# Nanobody mutants against an M48 family peptidase

The target is an M48 family peptidase from the TACK group, possibly a single domain of it: MKEIRAVLDELKKELGMERRIRVELREMKVKAASVSIKKGVIRLNRYIVSNSEEKCIRYLILHELAHLKLGSTIHGDEFYKVIYSVMDRNDVEDAERRIVKSLMKLNGLSPF

The starting nanobody, numbered sequentially along its chain, is: EVQLVESGGGLVQAGGSLRLSCVASGINISDSLGAWYRQPPGNERDWVATIFHRSTFYADSVKGRFTVSRDNAKNTLYLQMNSLEPEDTATYYCWDLYEQIWGQGTLVTVSS

This is the structural model for those sequences.
Amino acid sequence: MKEIRAVLDELKKELGMERRIRVELREMKVKAASVSIKKGVIRLNRYIVSNSEEKCIRYLILHELAHLKLGSTIHGDEFYKVIYSVMDRNDVEDAERRIVKSLMKLNGLSPF
Amino acid sequence: EVQLVESGGGLVQAGGSLRLSCVASGINISDSLGAWYRQPPGNERDWVATIFHRSTFYADSVKGRFTVSRDNAKNTLYLQMNSLEPEDTATYYCWDLYEQIWGQGTLVTVSS
Repeated sequence: MKEIRAVLDELKKELGMERRIRVELREMKVKAASVSIKKGVIRLNRYIVSNSEEKCIRYLILHELAHLKLGSTIHGDEFYKVIYSVMDRNDVEDAERRIVKSLMKLNGLSPF
Repeated sequence: EVQLVESGGGLVQAGGSLRLSCVASGINISDSLGAWYRQPPGNERDWVATIFHRSTFYADSVKGRFTVSRDNAKNTLYLQMNSLEPEDTATYYCWDLYEQIWGQGTLVTVSS
């Protein structure tokens, strides 16, 4: 949890965000993370956080921060512009690959 | 009534192409993890391809030949299969993470 707070605070600084944001670990089966834009709450999948490297956790937090920054859950061009302003495209692809593998494994499917 | 329906399978000569469709009804697949699996005759179900947001991932055996895509307006997942080989013969299934469901499958037979 301290590591997650440190990553969140670093990313907020990089994105120029001042808003108070809470992070919670939740049992989730079909999502890697979620956000309540109104409440300023990021929720991370406990299984994925427990089984992932810091780069993947950083991407998950960045993903939800982008929604908070834009005030939208839409994954359009503006969303990806925010993501790539902070993380290199290859690192994003690698993080998504690992997250996809974890979600498939959590649901009893053969990962790649 | 949540349902995935695959279509587009059939008999094709080696070197040929087919496009498989997976039409979703009763669910919205636009932001879900979508996947294609295949089950060769007498064998286990193997992973083929996954799409998650803008990222696509492929089994080594199909890279460069198969392309997974999604049309959100039609609520449909596609698998474009090019340069087909006899070892691609299988029943192909689509899968959706949010509802954790499979389609009924569509048979692809690749002849020499």

All structures and binding effects described here are computed, and none is measured.

## CDR2 and the target's Asp77 and Glu96

The first mutant combines R54S and S55N. In the starting nanobody, Arg54 forms a salt bridge with the target's Asp77 and lies against its Tyr80, while Ser55 hydrogen-bonds to its Glu96. The pair is expected to reduce affinity sharply, and the mutant cannot be placed reliably on the target. Serine cannot replace the salt bridge, which is a plausible cause, though S55N may contribute. The starting design remains the parent for further mutations.

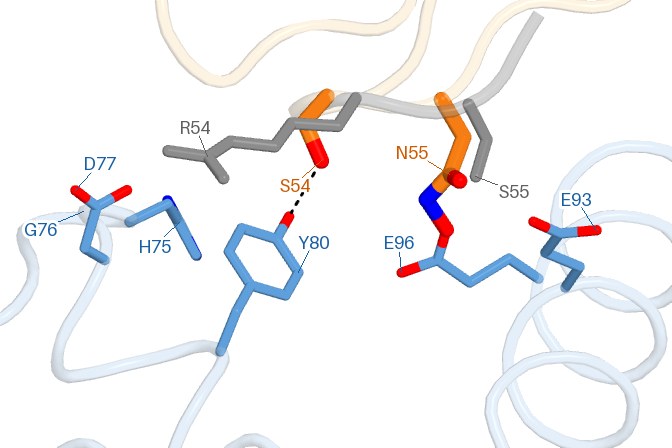
R54S and S55N near the target's Asp77, Tyr80 and Glu96, with old side chains in gray, new ones in orange and target residues in blue. These views use one predicted model apiece and draw its polar contacts as dashes; the text follows the consensus of the predictions, so the two can differ.

## CDR3 and the target's nonpolar surface

F57Y in CDR2 is paired with L97F in CDR3. The binder's Phe57 rests on the target's Arg97 and Val100, and its Leu97 sits among the target's Val30, Leu103 and Asn107. The predicted effect is strongly negative, and the parent stays. Tyr57 hydrogen-bonds to the backbone of target Arg97 and trades Val100 for Phe112. Phe97 reaches further, to target Met104 and Leu109, while the binder's Trp102 loses Leu109. The ring at 97 may crowd its neighbors, but the two mutations are not separated here.

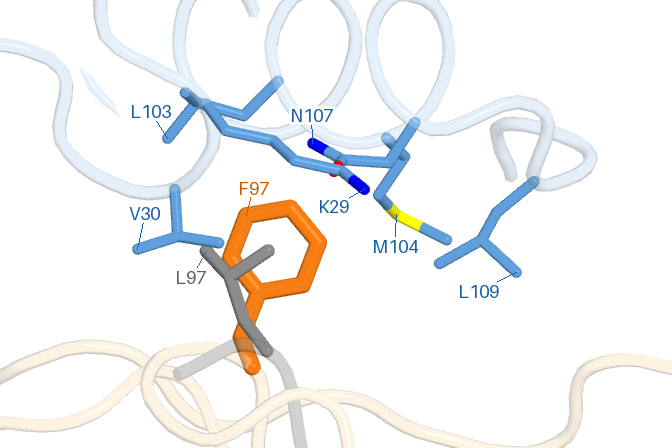
L97F among the target's Val30, Leu103, Met104, Asn107 and Leu109.

L97W alone replaces the same leucine, next to target Val30, Leu103 and Asn107. A large drop in affinity is predicted, so it is not kept. Tryptophan adds contacts with Met104 and Leu109 and a hydrogen bond to the Val30 backbone. However, the binder's Trp95 loses Leu109, Tyr98 loses Val30, and Gln100 loses its hydrogen bond to Asn107. The bulky ring appears to make its contacts at the expense of the surrounding loop.

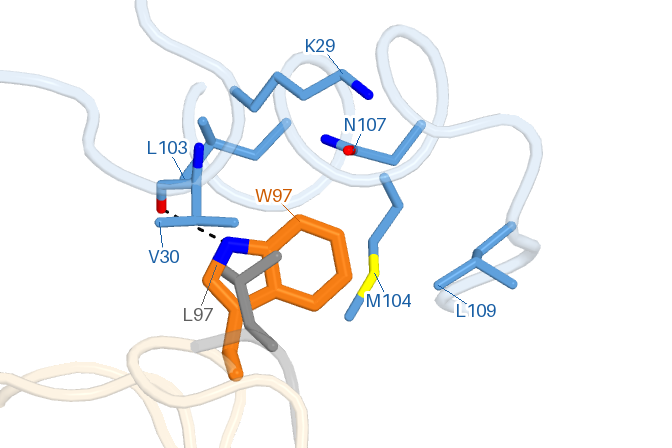
L97W with the target's Val30, Leu103, Met104, Asn107 and Leu109.

E99N changes a CDR3 glutamate that has no persistent contact with the target. It is expected to enhance affinity, and this mutant becomes the parent. Asn99 makes no lasting contact either, so the contacts do not explain the gain.

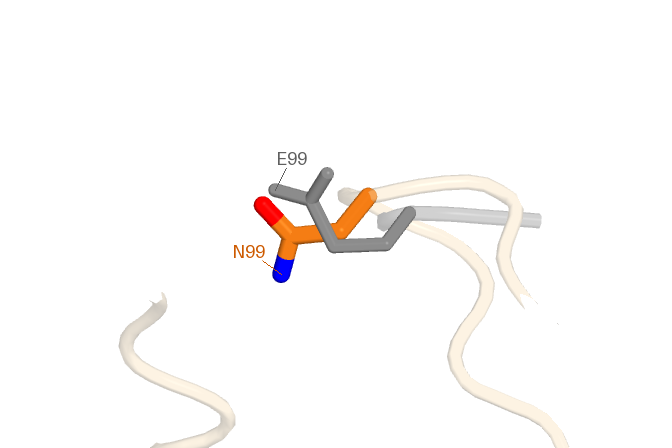
E99N, with no target residue close enough to be drawn.

## The target's histidines and the neighboring surfaces

H53E and F57Y come together in CDR2. The binder's His53 leans on target His75, and in this parent Phe57 touches target Arg97, Val100 and Phe112. The predicted effect is positive, and both mutations are carried forward. Glu53 hydrogen-bonds to the target's His63, His75 and Tyr80, despite lying near the like-charged Glu96. Tyr57 retains the ring's contacts and adds a hydrogen bond to Glu96, which the binder's Phe52 now also touches. A carboxylate is a good partner for histidine and tyrosine donors, but either mutation could supply the gain.

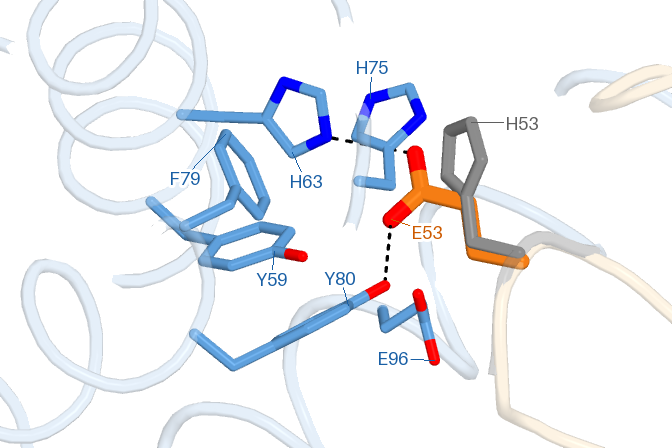
H53E beside the target's His63, His75, Tyr80 and Glu96.

The next mutant introduces two tyrosines, F52Y and L97Y. The binder's Phe52 lies against target Glu96 and Val100, and its Leu97 against Val30, Leu103 and Asn107. Predicted affinity falls steeply, leaving the parent unchanged. Tyr52 keeps the same partners, while Tyr97 adds hydrogen bonds to Asn107 and the backbone of Lys29 and Val30. The binder's Tyr37 shifts from Leu109 to Met104. Another ring at 97 is the suspect, given L97W, although F52Y is not tested alone.

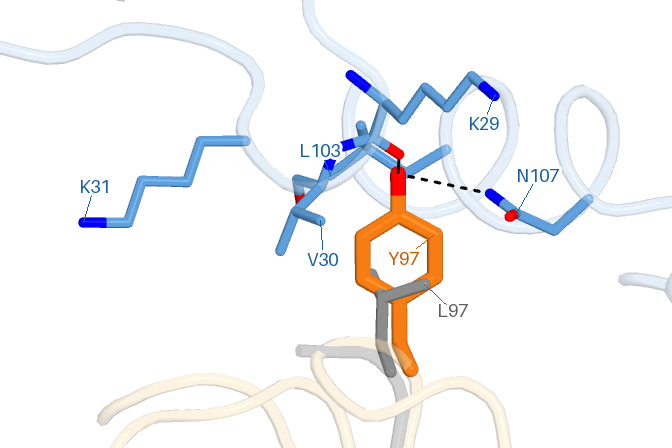
L97Y near the target's Lys29, Val30, Leu103 and Asn107.

E53D shortens the binder glutamate that hydrogen-bonds to target His63, His75 and Tyr80. This is expected to reduce affinity, and Glu53 stays. Aspartate still bonds to His75 and Tyr80 but no longer reaches His63. Since the charge is the same, the extra methylene of glutamate probably matters for spanning the site.

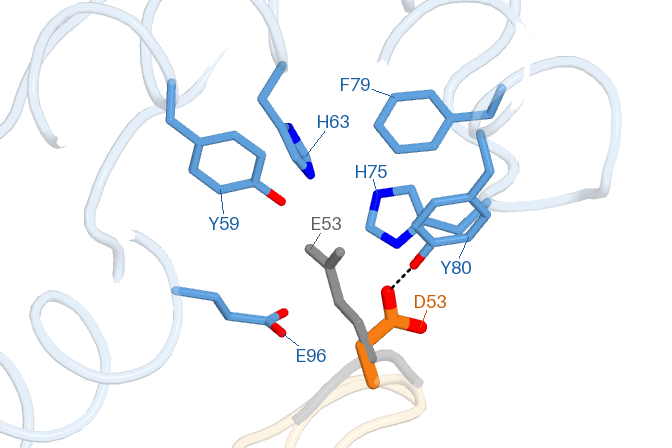
E53D with the target's His63, His75 and Tyr80.

## The flanks of CDR3 and the CDR2 charges

W95E and Q100D place two acids in CDR3. The binder's Trp95 covers target Leu109, while its Gln100 touches Val30 and hydrogen-bonds to Asn107. The predicted effect is heavily negative, with no dependable binding pose, and neither mutation is kept. Charged groups beside nonpolar residues are likely costly to desolvate, and the tryptophan's broad surface is gone too. The share of each mutation is unknown.

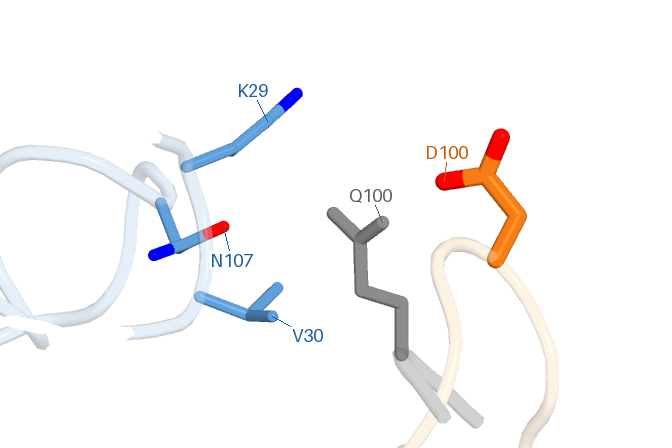
Q100D laid onto the parent's pose, near the target's Lys29, Val30 and Asn107.

R54L in CDR2 accompanies Y98R in CDR3. The binder's Arg54 pairs with target Asp77 and touches Tyr80, and its Tyr98 lies along Val30 and Lys31. Together they are expected to reduce affinity greatly, so the parent stands. Leu54 retains Tyr80 without the salt bridge, and Arg98 only grazes Val30. Hydrogen bonds from the binder's Glu53 to His75 and Tyr57 to Glu96 also disappear. Losing the salt bridge could explain both this result and that of R54S with S55N, but an arginine near the target's Lys31 may also be unfavorable.

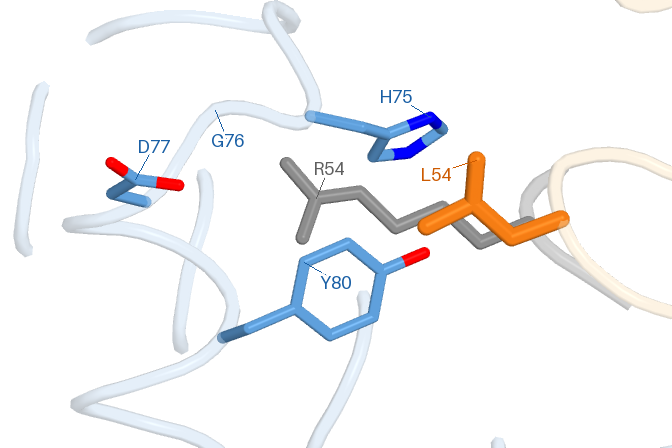
R54L beside the target's Asp77 and Tyr80.

## CDR2 along the target's Glu96 helix

F52R replaces the binder ring that touches target Glu96 and Val100. An enhancement of affinity is predicted, and the mutant takes over as parent. Arg52 forms a salt bridge with Glu96 and contacts Val100 and Leu103, while the binder's Ser55 and Tyr57 give up their hydrogen bonds to Glu96. Arginine seems to suit this mixed surface, with a charged tip for the acid and an aliphatic stem for the nonpolar residues.

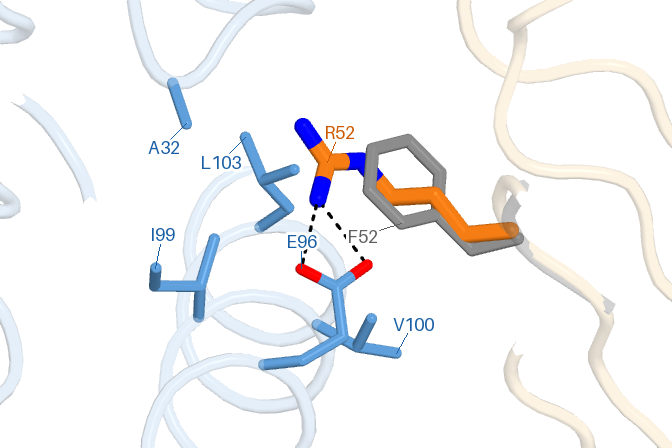
F52R with the target's Glu96, Val100 and Leu103.

Y57R puts an arginine further along CDR2, where Tyr57 hydrogen-bonds to the backbone of target Arg97 and contacts Arg97, Val100 and Phe112. Here the predicted effect is strongly negative, and Tyr57 is retained. No trustworthy pose emerges. The mutation removes an aromatic surface and would bring a positive charge close to the target's Arg97, either of which could be responsible.

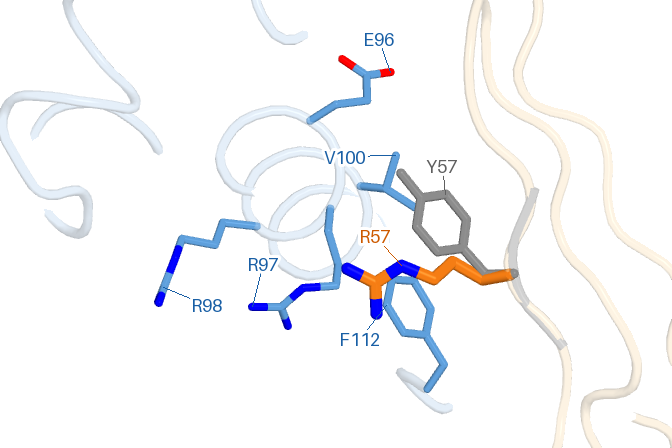
Y57R laid onto the parent's pose, near the target's Arg97, Val100 and Phe112.

## CDR3 at the target's Val30 and Leu103

L97E puts an acid in place of the binder leucine that meets target Val30, Leu103 and Asn107. It is expected to reduce affinity severely and is dropped. The binding pose becomes uncertain, plausibly because a carboxylate is poorly accommodated in this largely nonpolar site.

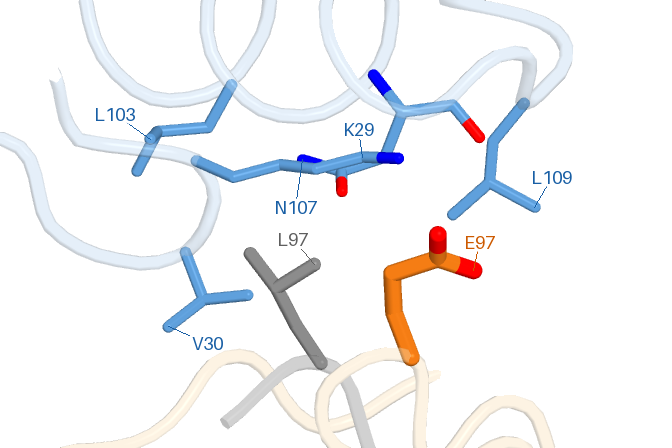
L97E laid onto the parent's pose, among the target's Val30, Leu103 and Asn107.

L97V gives that position, again facing target Val30, Leu103 and Asn107, a shorter hydrophobic side chain. The predicted loss is large, and leucine stays. Valine touches only Val30. The binder's Leu33 also loses target Val100, and its Gln100 loses Val30. Hydrophobicity alone seems insufficient without the length to reach Leu103 and Asn107.

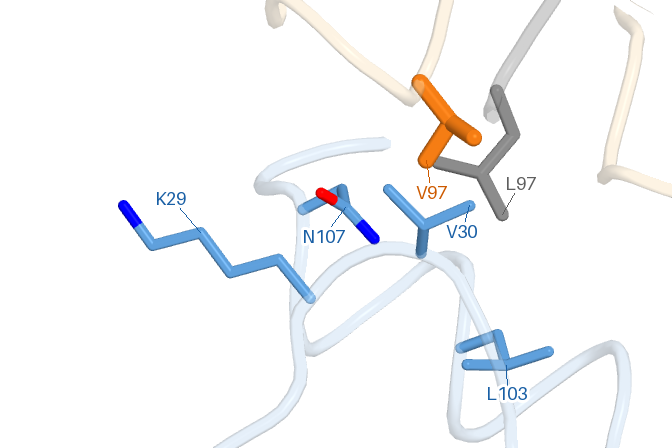
L97V near the target's Val30, Leu103 and Asn107.

L97M offers the same three target residues an unbranched side chain in place of leucine. Predicted affinity is essentially unchanged, and the parent is kept. Methionine preserves the leucine's contacts and adds target Met104. It probably fills the site while being flexible enough to avoid the crowding suspected for the rings.

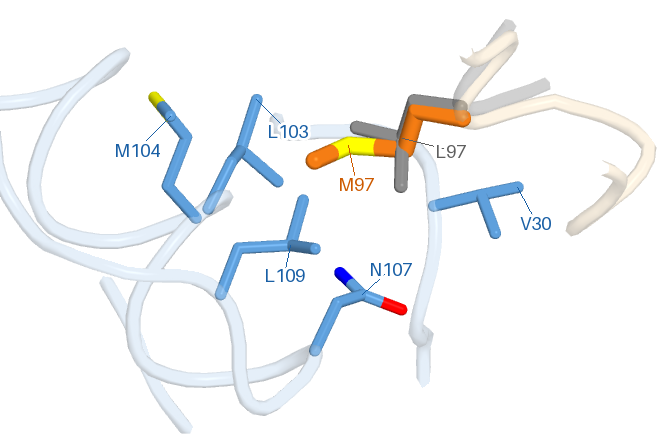
L97M with the target's Val30, Leu103, Met104 and Asn107.

Y98W enlarges the binder's neighboring aromatic residue, which in this parent touches only target Lys31. The predicted effect is neutral, so Tyr98 remains. Tryptophan contacts both Lys31 and Val30, suggesting that there is room for a larger ring but little to gain from it.

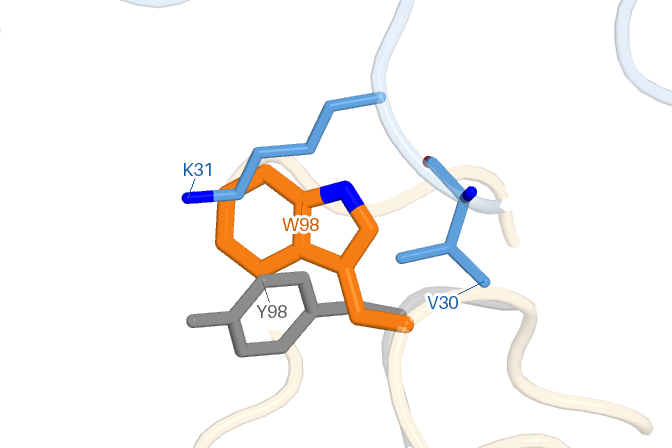
Y98W beside the target's Val30 and Lys31.

## CDR2 around the target's Val100

R52M is combined with Y57N. The binder's Arg52 pairs with target Glu96 and touches Val100 and Leu103, while its Tyr57 contacts Arg97, Val100 and Phe112 and bonds to the Arg97 backbone. The pair is expected to reduce affinity markedly and is not adopted. Met52 keeps the nonpolar contacts but has no salt bridge. Asn57 hydrogen-bonds to Arg97 and still touches Phe112, but loses Val100. Elsewhere, the binder's Leu33 loses Met104 and Trp102 loses Leu109. The missing charge and the missing ring may both contribute.

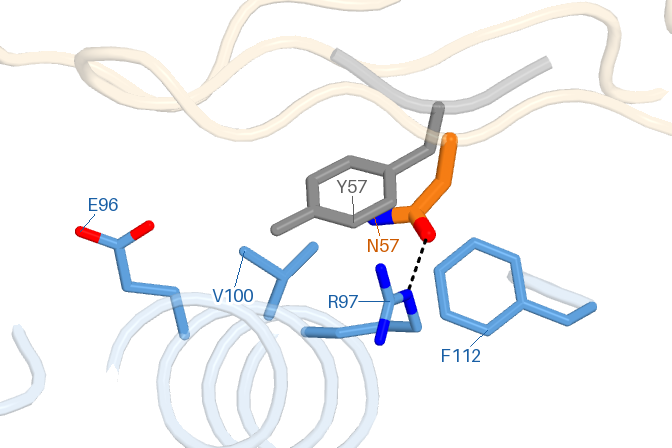
Y57N near the target's Arg97, Val100 and Phe112.

## The design and the target's preferences

The best design overall carries F52R, H53E, F57Y and E99N. Its interface is modelled with confidence, and its predicted affinity is far better than that of the starting nanobody.

Its sequence is: EVQLVESGGGLVQAGGSLRLSCVASGINISDSLGAWYRQPPGNERDWVATIRERSTYYADSVKGRFTVSRDNAKNTLYLQMNSLEPEDTATYYCWDLYNQIWGQGTLVTVSS

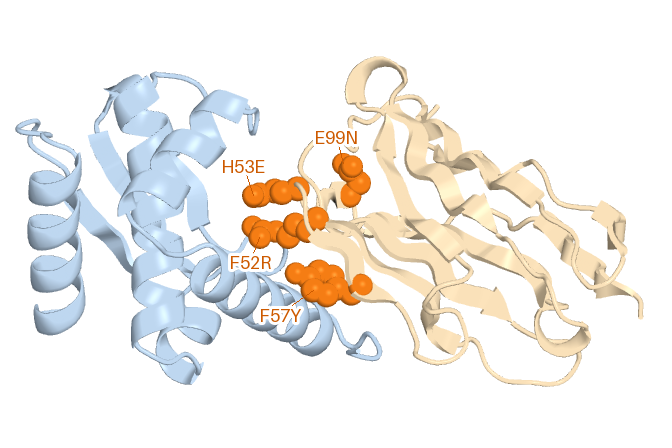
The final complex, with the target in pale blue, the binder in pale orange and side chains that differ from the start as orange spheres.

In CDR2, the predictions favor long, charged side chains matched to their target partners: Arg52 for Glu96, and Glu53, in preference to aspartate, for His63, His75 and Tyr80. They also support Arg54 opposite Asp77, though it is only replaced alongside other mutations. Binder position 57 appears to need an aromatic ring against the target's Arg97, Val100 and Phe112, with arginine disfavored.

In CDR3, they favor leucine or methionine at 97, against the target's Val30, Leu103 and Asn107. Valine, glutamate and tryptophan each score far worse in the predictions, as do the double mutants carrying phenylalanine or tyrosine there. Binder position 98 accepts tyrosine or tryptophan beside target Lys31, and asparagine is preferred to glutamate at 99 without any steady contact. The binder's Trp95 on Leu109 and Gln100 at Asn107 are best retained, since replacing both with acids is strongly disfavored. Its Asp31, Leu33, Tyr37, Trp47, Thr50 and Trp102 complete the modelled interface but are untested.

Overall, the predictions favor complementary charges on the target's polar side and a close, uncrowded fit on its nonpolar side, where added bulk and buried acids are best avoided.